# A nanobody against an algal oxidoreductase

The starting design is a 116-residue nanobody that sits against an SDR family NAD(P)-dependent oxidoreductase from Symbiochloris irregularis, using all three CDR loops and part of its framework. All structures and outcomes here are computed, and none has been checked by experiment.

Target sequence: MKAAQFQPSDKHVVITGGASGIGLEICRSLAARGVASIAILDISLEALAAGEASLKGAGPIIRTFRADVTSEAEAVQAAHKQAGRLDIVFANAGIGPLGFMKDKDPTFYKKLMDVNYLGVVHTFKAALPIMLKQRSGHLVATNSVSGYAGAPGLSAYSASKYATRGLVESLRLELIGTGVHLHTTAPNFTATPMMAGAQQGLV

Starting nanobody: EVKLVESGGGLVQPGGSLRLSCAASGSISNFLWMGWYRQTPGKQRDLVADINSRGSANYGDSVKGRFTISRDNTKNTVYLQMNSLKPEDTAVYYCYGFSASGREYWGQGTQVTVSS

Predicted complex (target, then binder):
């Protein structure tokens, strides 16, 4: 009757940008909820080692994969192959450097789009065929307040997050009836007074 | 704090070659891009080349086919091989890094002069 309830227990999770910051907090929350496994994808080997160590003994099987979301998402398929299922994918990797347009070469804008938008596209493109075959799964895009409003020095960042919002809004409609569900999180927006910290607004 | 230090600049004749090196004072394994920009007086910095963590490179149109960027993460170094140099290539060349934390890193620049 309702959209399928999110129940993280017994689920196999993949998260990009999961070794630090908001991504690692998501991993901790999912571990506390008793997910079966978490595959942490990140470019930093140091962050992966530290993140894995910080989750040791938390319950889920923790796996780490070095991945650069700007190129492709082979690591998503590798994580699926090891776990045998792909239940939840967080497209969370992102960057947010400040930069006024007068001071930045257009390649700065392309770089933010490559990470924050095309990184989501690559991640979802790797996950979606698997989830469609399963007729089940949850795709989650991490967004921000800047995907809803701009601020000085954030033109490249905001543009990339607005683009991701557009992708998600259209893709969610395409997925109606497939058993695959698409969610967004807006950490700043969902972390207002009652959700301080890294908790995400999953539906 | 990672510092980027360029070397290999100098004076060269048209048609000649130079190899620029950029040594980082720390690990560049989490850098999404490393690269080179160049600047002539009174103009903004222009992309010469960048290379991502997996070795995929992009080049500015004016240098494509003549310049080759490479990256050695084990030596924390990025290289720019510049062949078939033209007077238009005269500029200050800056090493550039862009980390997964979203921070930009710039070297101090090295002068390349292509002149008869």
């Amino acid at each position: 009757m309702k959209a399928a309830q999110f129940q993280p227990s017994d689920k196999h999770v993949v998260i990009t940008g999961g070794a630090s910051g908001i991504g690692l907090e998501i991993c901790r929350s999912l571990a506390a909820r008793g997910v079966a496994s978490i595959a942490i994808l990140d470019i930093s080997l140091e962050a992966l080692a530290a993140g894995e160590a910080s989750l040791k003994g938390a319950g889920p099987i923790i796996r780490t994969f070095r991945a650069d979301v700007t190129s492709e998402a082979e690591a998503v398929q590798a994580a699926h192959k090891q776990a045998g299922r792909l239940d939840i994918v967080f497209a969370n990797a992102g960057i947010g450097p400040l930069g006024f347009m007068k001071d930045k070469d257009p390649t700065f804008y392309k770089k933010l789009m490559d990470v924050n938008y095309l990184g989501v596209v690559h991640t979802f493109k790797a996950a979606l065929p698997i989830m469609l075959k399963q007729r089940s799964g949850h795709l989650v895009a991490t967004n921000s307040v800047s995907g809803y409003a701009g601020a000085p020095g954030l033109s490249a960042y905001s543009a990339s997050k607005y683009a991701t919002r557009g992708l998600v809004e259209s893709l969610r409609l395409e997925l109606i009836g497939t058993g695959v569900h698409l969610h967004t999180t807006a950490p700043n927006f969902t972390a207002t007074p009652m959700m301080a910290g890294a908790q995400q607004g999953l539906v | 704090e990672v510092k980027l230090v360029e070397s290999g600049g100098g004076l060269v004749q048209p048609g000649g070659s130079l190899r620029l090196s950029c040594a980082a004072s720390g690990s560049i394994s989490n850098f999404l891009w490393m690269g080179w920009y160049r600047q002539t007086p009174g103009k903004q910095r222009d992309l010469v080349a960048d290379i991502n963590s997996r070795g995929s490179a992009n080049y500015g149109d004016s240098v494509k086919g003549r310049f080759t960027i490479s990256r050695d993460n084990t030596k924390n170094t990025v290289y720019l091989q510049m062949n078939s140099l033209k007077p238009e290539d005269t500029a200050v060349y800056y090493c550039y890094g862009f980390s997964a934390s979203g921070r930009e890193y710039w070297g101090q620049g090295t002068q390349v002069t292509v002149s008869s």

Numbering runs sequentially along each chain, without an antibody scheme. In CDR1, L32 rests against target I43, while W33 lies across target T70, K111, D114 and V115. In CDR2, D50 forms a salt bridge with target K111, and N52, S53 and R54 make polar contacts between target D68 and E74. In CDR3, F98 meets target I95 and K111, and E104 pairs with target K104. Framework residues Y37 and L47 reach target T107.

Each round makes replacements in the incumbent, the best nanobody so far, and is judged against it.

## S53->G and Y96->F

How do S53->G and Y96->F affect predicted binding strength? It falls sharply, and the starting design remains the incumbent.

S53 hydrogen-bonds to target D68, and Y96 in CDR3 leans on target K111. Both replacements remove a hydroxyl, and glycine also loosens the backbone. Losing the bond to the aspartate may matter, but the variant cannot be placed reliably, so the cause is uncertain.

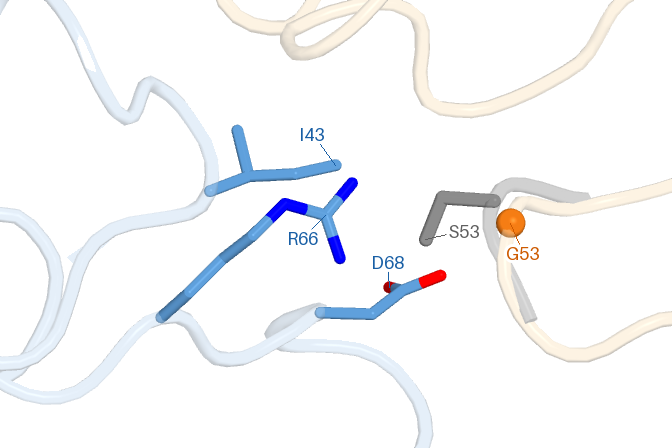
S53->G near target I43, R66 and D68, with the old side chain gray, the new one orange and target residues blue. Throughout, dashed lines are the polar contacts of just the one model drawn; a bond that most other predictions lack is treated as absent in the text.

## L32->M and G102->P

Would a variant with L32->M and G102->P be expected to outcompete the incumbent? No, it would plausibly lose by a wide margin.

L32 contacts target I43, and G102 in CDR3 only grazes target I95 and P97. Methionine is more flexible than leucine, while proline restricts a backbone that glycine leaves free. Either could unsettle a loop, but no dependable binding mode emerges to show which.

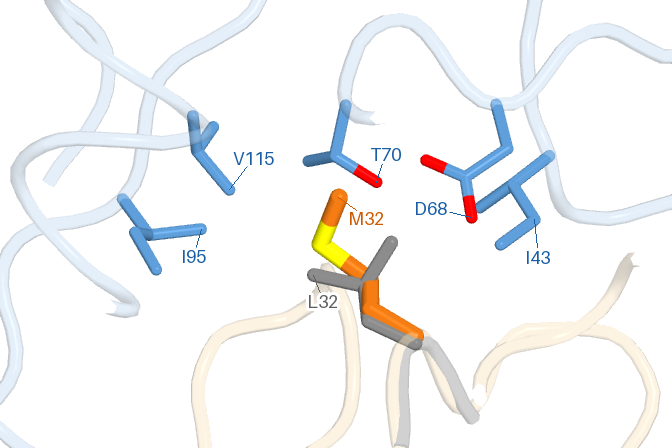
L32->M near target I43, D68, T70, I95 and V115.

## A100->G and G102->L

Is the nanobody predicted to bind better or worse after A100->G and G102->L? Neither: it should be similar, so the incumbent stays.

L102 settles against target G94, G96 and V115, while G100 keeps a faint touch on target I43 but none on I95. Nanobody N30, S53 and E104 gain contacts, yet F98 loses target I95. The gains and losses may simply cancel.

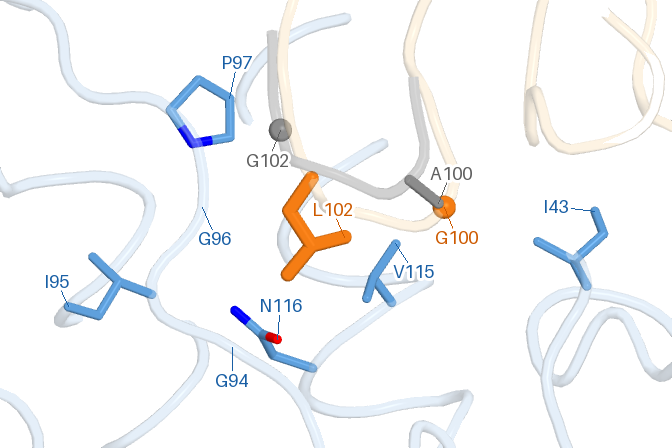
G102->L and A100->G near target I43, G94, I95, G96, P97 and V115.

## A100->I and G102->M

With A100->I and G102->M, is the nanobody expected to keep, gain or lose binding? It is likely to lose a great deal.

Both small CDR3 residues skim target I95, and enlarging them together leaves no trustworthy placement. Since leucine is tolerated at 102 alongside G100, bulk at 102 alone is an unlikely explanation. Branched isoleucine, or the two large side chains combined, may crowd the loop.

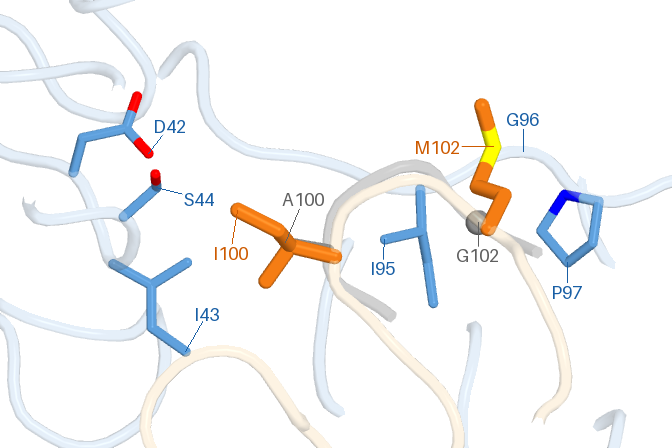
G102->M and A100->I near target I43, S44, I95, G96 and P97.

## L32->Y and A100->S

Do L32->Y and A100->S compromise predicted binding? No, they improve it, and this variant becomes the incumbent.

Where leucine reaches only target I43, Y32 also covers target D68, T70 and V115. A broad ring with a polar tip plausibly suits this mix of greasy and polar surface. S100 brushes target I43 and I95 just as alanine does, and F98 gains target L112. The contacts point toward tyrosine, though the two replacements are not tested apart.

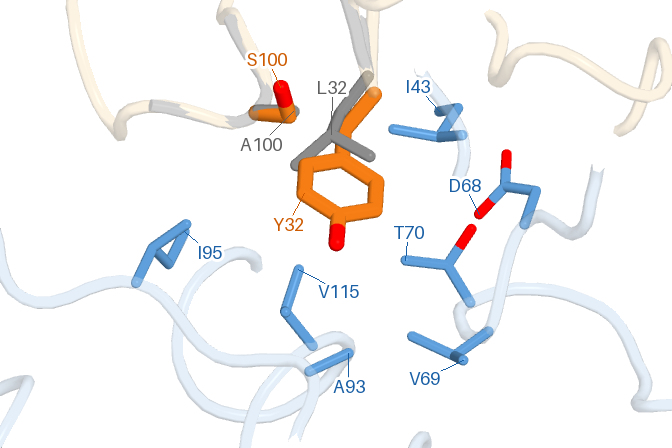
L32->Y and A100->S near target I43, D68, T70, I95 and V115.

## F98->Y and S100->G

Is the predicted result of F98->Y and S100->G better, worse or a tie? Much worse, so neither is kept.

F98 lies against target I95, K111 and L112. Y98 holds I95 and picks up P97, but gives up the other two, perhaps because its hydroxyl fits poorly in a largely nonpolar site. G100 makes the same light contacts as serine, though it may loosen CDR3. Nanobody N52 also loses its hydrogen bond to target S71.

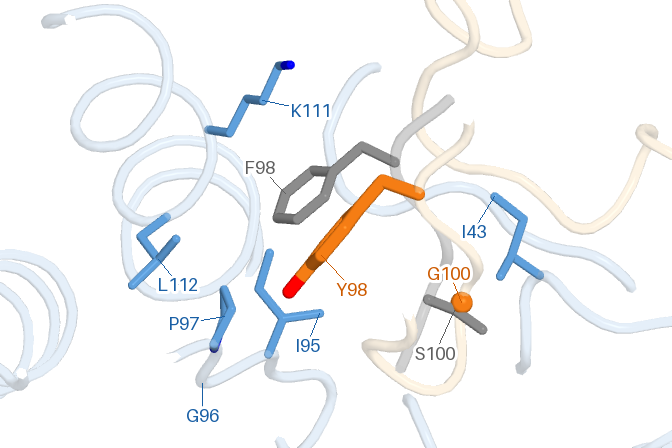
F98->Y and S100->G near target I43, I95, P97, K111 and L112.

## S29->W and S53->H

What do S29->W and S53->H do to predicted binding strength? It decreases, and the incumbent stands.

The backbone of S29 in CDR1 hydrogen-bonds to target R66, whereas W29 has no lasting hold on the target. H53 lies against target R66 and D68 and keeps a backbone bond to D68, but serine's side-chain bond is gone. R54 gains contact with target E72, while F98 loses target L112. The larger rings apparently fail to repay the lost hydrogen bonds.

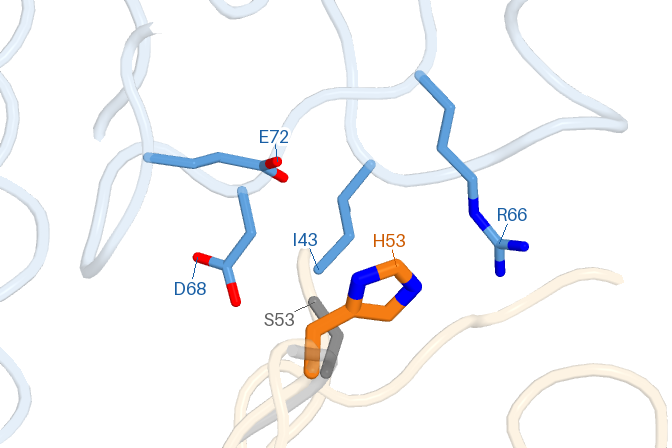
S53->H near target I43, R66, D68 and E72.

## Y32->K and N52->T

Should a variant with Y32->K and N52->T outcompete the incumbent? No, it is predicted to fall far behind.

Y32 spans target I43, D68, T70 and V115, and N52 hydrogen-bonds to target T70 and S71. Lysine might pair with D68, but it trades a flat ring for a charge beside nonpolar residues. Shorter threonine may not reach asparagine's partners. Both ideas are tentative, since the variant has no convincing fit.

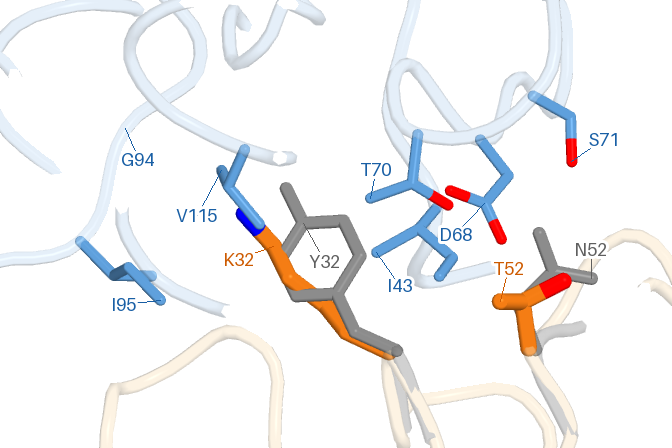
Y32->K and N52->T, laid onto the earlier design's pose, near target I43, D68, T70, S71 and V115.

## M34->F and R103->V

Does the modelled nanobody bind better or worse after M34->F and R103->V? Better, and both are carried into a new incumbent.

Neither position, 34 in CDR1 or 103 in CDR3, holds a contact with the target before or after. Elsewhere, S29 now nestles against target L45 and hydrogen-bonds to its backbone, and Y37 gains a bond to target K111. The replacements may help position the loops, but their own contacts do not explain the gain.

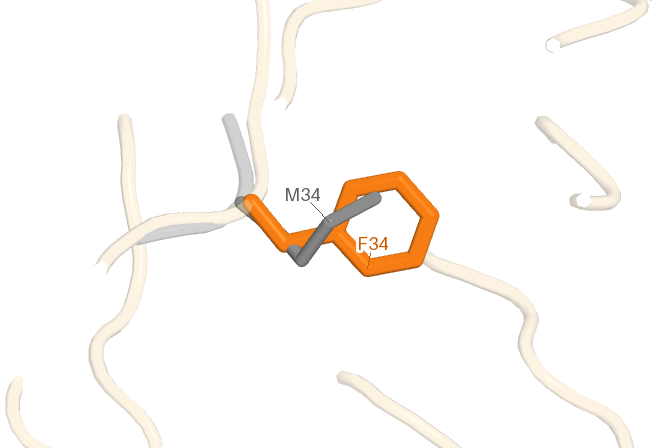
M34->F, with no target residue close enough to be drawn.

## W33->E and R54->Y

Would you expect W33->E and R54->Y to preserve, raise or lower binding? They are likely to lower it greatly, leaving the incumbent in place.

W33 covers target T70, K111, D114 and V115, while R54 touches target S71 and forms a salt bridge with target E74. Glutamate removes the large ring and could bring negative charge near D114, and tyrosine cannot make the salt bridge. Either might explain why no credible complex is found.

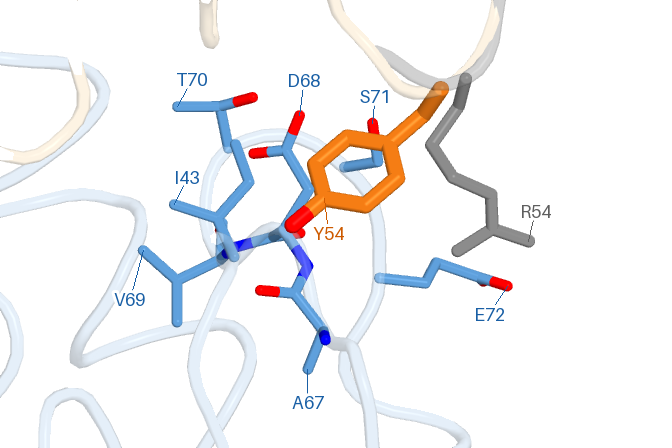
R54->Y, laid onto the earlier design's pose, near target D68, T70, S71 and E72.

## Y32->M and G102->H

Is predicted binding compromised by Y32->M and G102->H? Yes, severely.

In this incumbent, Y32 reaches target I95 as well as I43, D68, T70 and V115. Methionine probably cannot cover that breadth, and histidine adds a polar ring where G102 skirts nonpolar target I95 and P97. The variant's position is too uncertain to separate these effects.

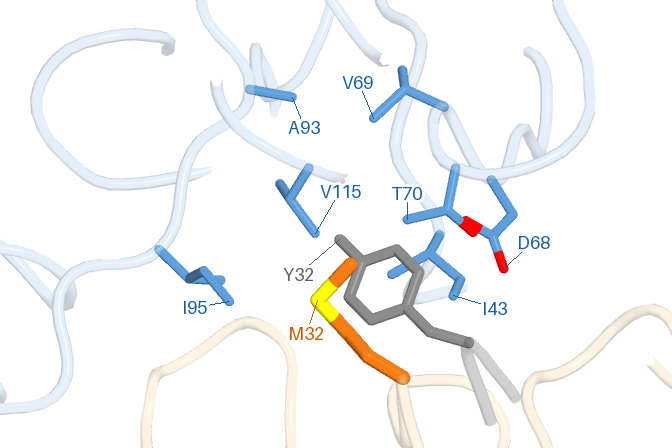
Y32->M near target I43, D68, T70, I95 and V115.

## F98->Y and S100->G alongside F34 and V103

On this background, do F98->Y and S100->G make predicted binding better, worse or equal? Far worse, as before.

Y98 retains target I95, P97 and K111 but again loses L112, and G100 loses serine's faint touch on target G94. Across the interface, S27 drops a hydrogen bond to target E46, and S29 lets go of target L45. The repeat strengthens the case against this pair without singling out either member.

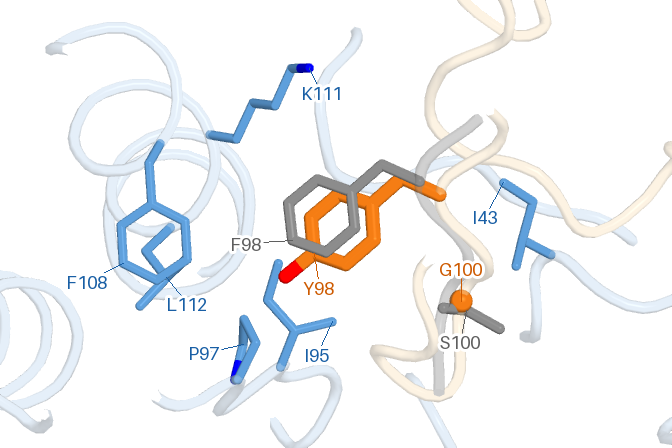
F98->Y and S100->G near target I43, I95, P97, F108, K111 and L112.

## Y32->L and S100->A

What is the predicted impact of Y32->L and S100->A on binding strength? It drops steeply, so Y32 and S100 stay.

These replacements restore the starting residues. L32 keeps target I43 and I95 but gives up D68, T70 and V115, and S29 loses target L45. A100 skims the same residues as serine, again suggesting that the difference lies mainly in tyrosine's reach.

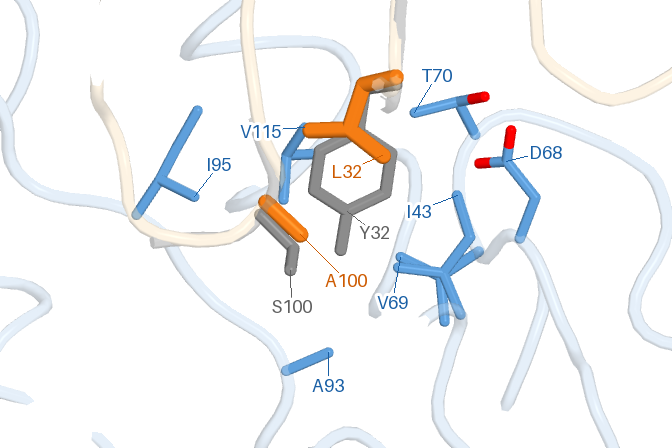
Y32->L and S100->A near target I43, D68, T70, I95 and V115.

## S29->F and E104->M

Could a variant with S29->F and E104->M outcompete the incumbent? Probably not, as it is predicted to be much weaker.

S29 hydrogen-bonds to target L45, E46 and R66. Nanobody E104 forms a salt bridge with target K104 and rests on target F108. Phenylalanine lacks serine's hydroxyl and, like tryptophan, may be too large here, while methionine removes the charge. No reliable arrangement is found to confirm either reading.

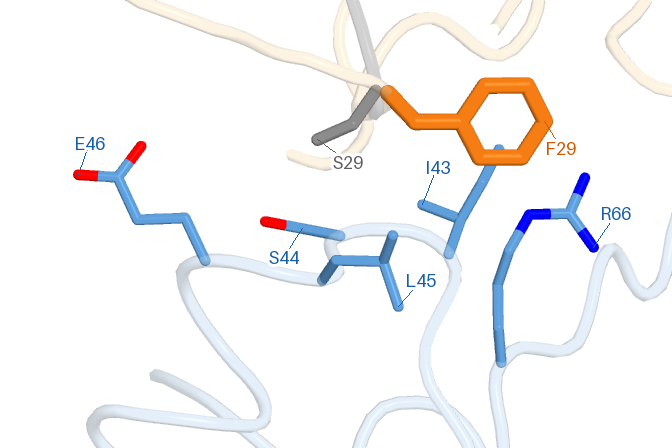
S29->F near target I43, S44, L45, E46 and R66.

## S27->R and D50->F

Is binding predicted to be better or worse after S27->R and D50->F? Much worse, apparently, and the incumbent holds.

S27 in CDR1 hydrogen-bonds to target E46, and D50 pairs with target K111. Arginine could in principle suit the glutamate, whereas phenylalanine takes away the lysine's charged partner. That makes D50->F the likelier cause, although the variant cannot be positioned with any certainty.

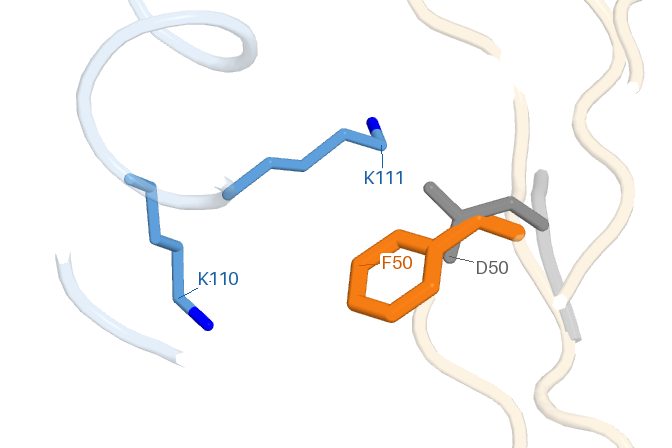
D50->F, laid onto the earlier design's pose, near target K110 and K111.

## What this target wants

The best design carries L32->Y, M34->F, A100->S and R103->V. It is predicted to bind far better than the start, with moderate confidence in the modelled interface.

Final nanobody: EVKLVESGGGLVQPGGSLRLSCAASGSISNFYWFGWYRQTPGKQRDLVADINSRGSANYGDSVKGRFTISRDNTKNTVYLQMNSLKPEDTAVYYCYGFSSSGVEYWGQGTQVTVSS

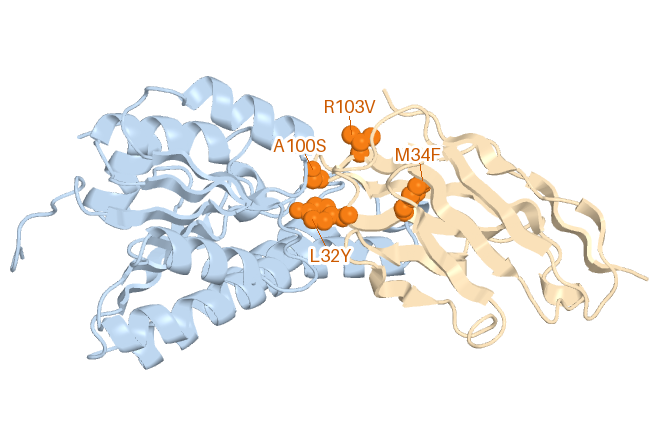
The final complex, with the target pale blue, the nanobody pale orange and side chains that differ from the start as orange spheres.

The predictions favor an aromatic core: Y32 across target I43, D68, T70, I95 and V115, W33 reaching target K111 and D114, and F98 against target I95, P97 and L112. Around it they favor complementary charges, with D50 facing target K111, R54 facing target E74 and E104 facing target K104. Small hydrogen-bonding residues suit positions 27, 29, 52 and 53, while framework Y37 bonds to target T107 and K111. F34 and V103 are favored together, seemingly through an indirect effect.

The predictions argue against giving up the rings at 32 and 33, putting bulky residues at 29, enlarging 100 and 102 together, combining Y98 with G100, or removing salt bridges. Because every replacement comes with a partner, these preferences are firmer for the pairs than for any single position.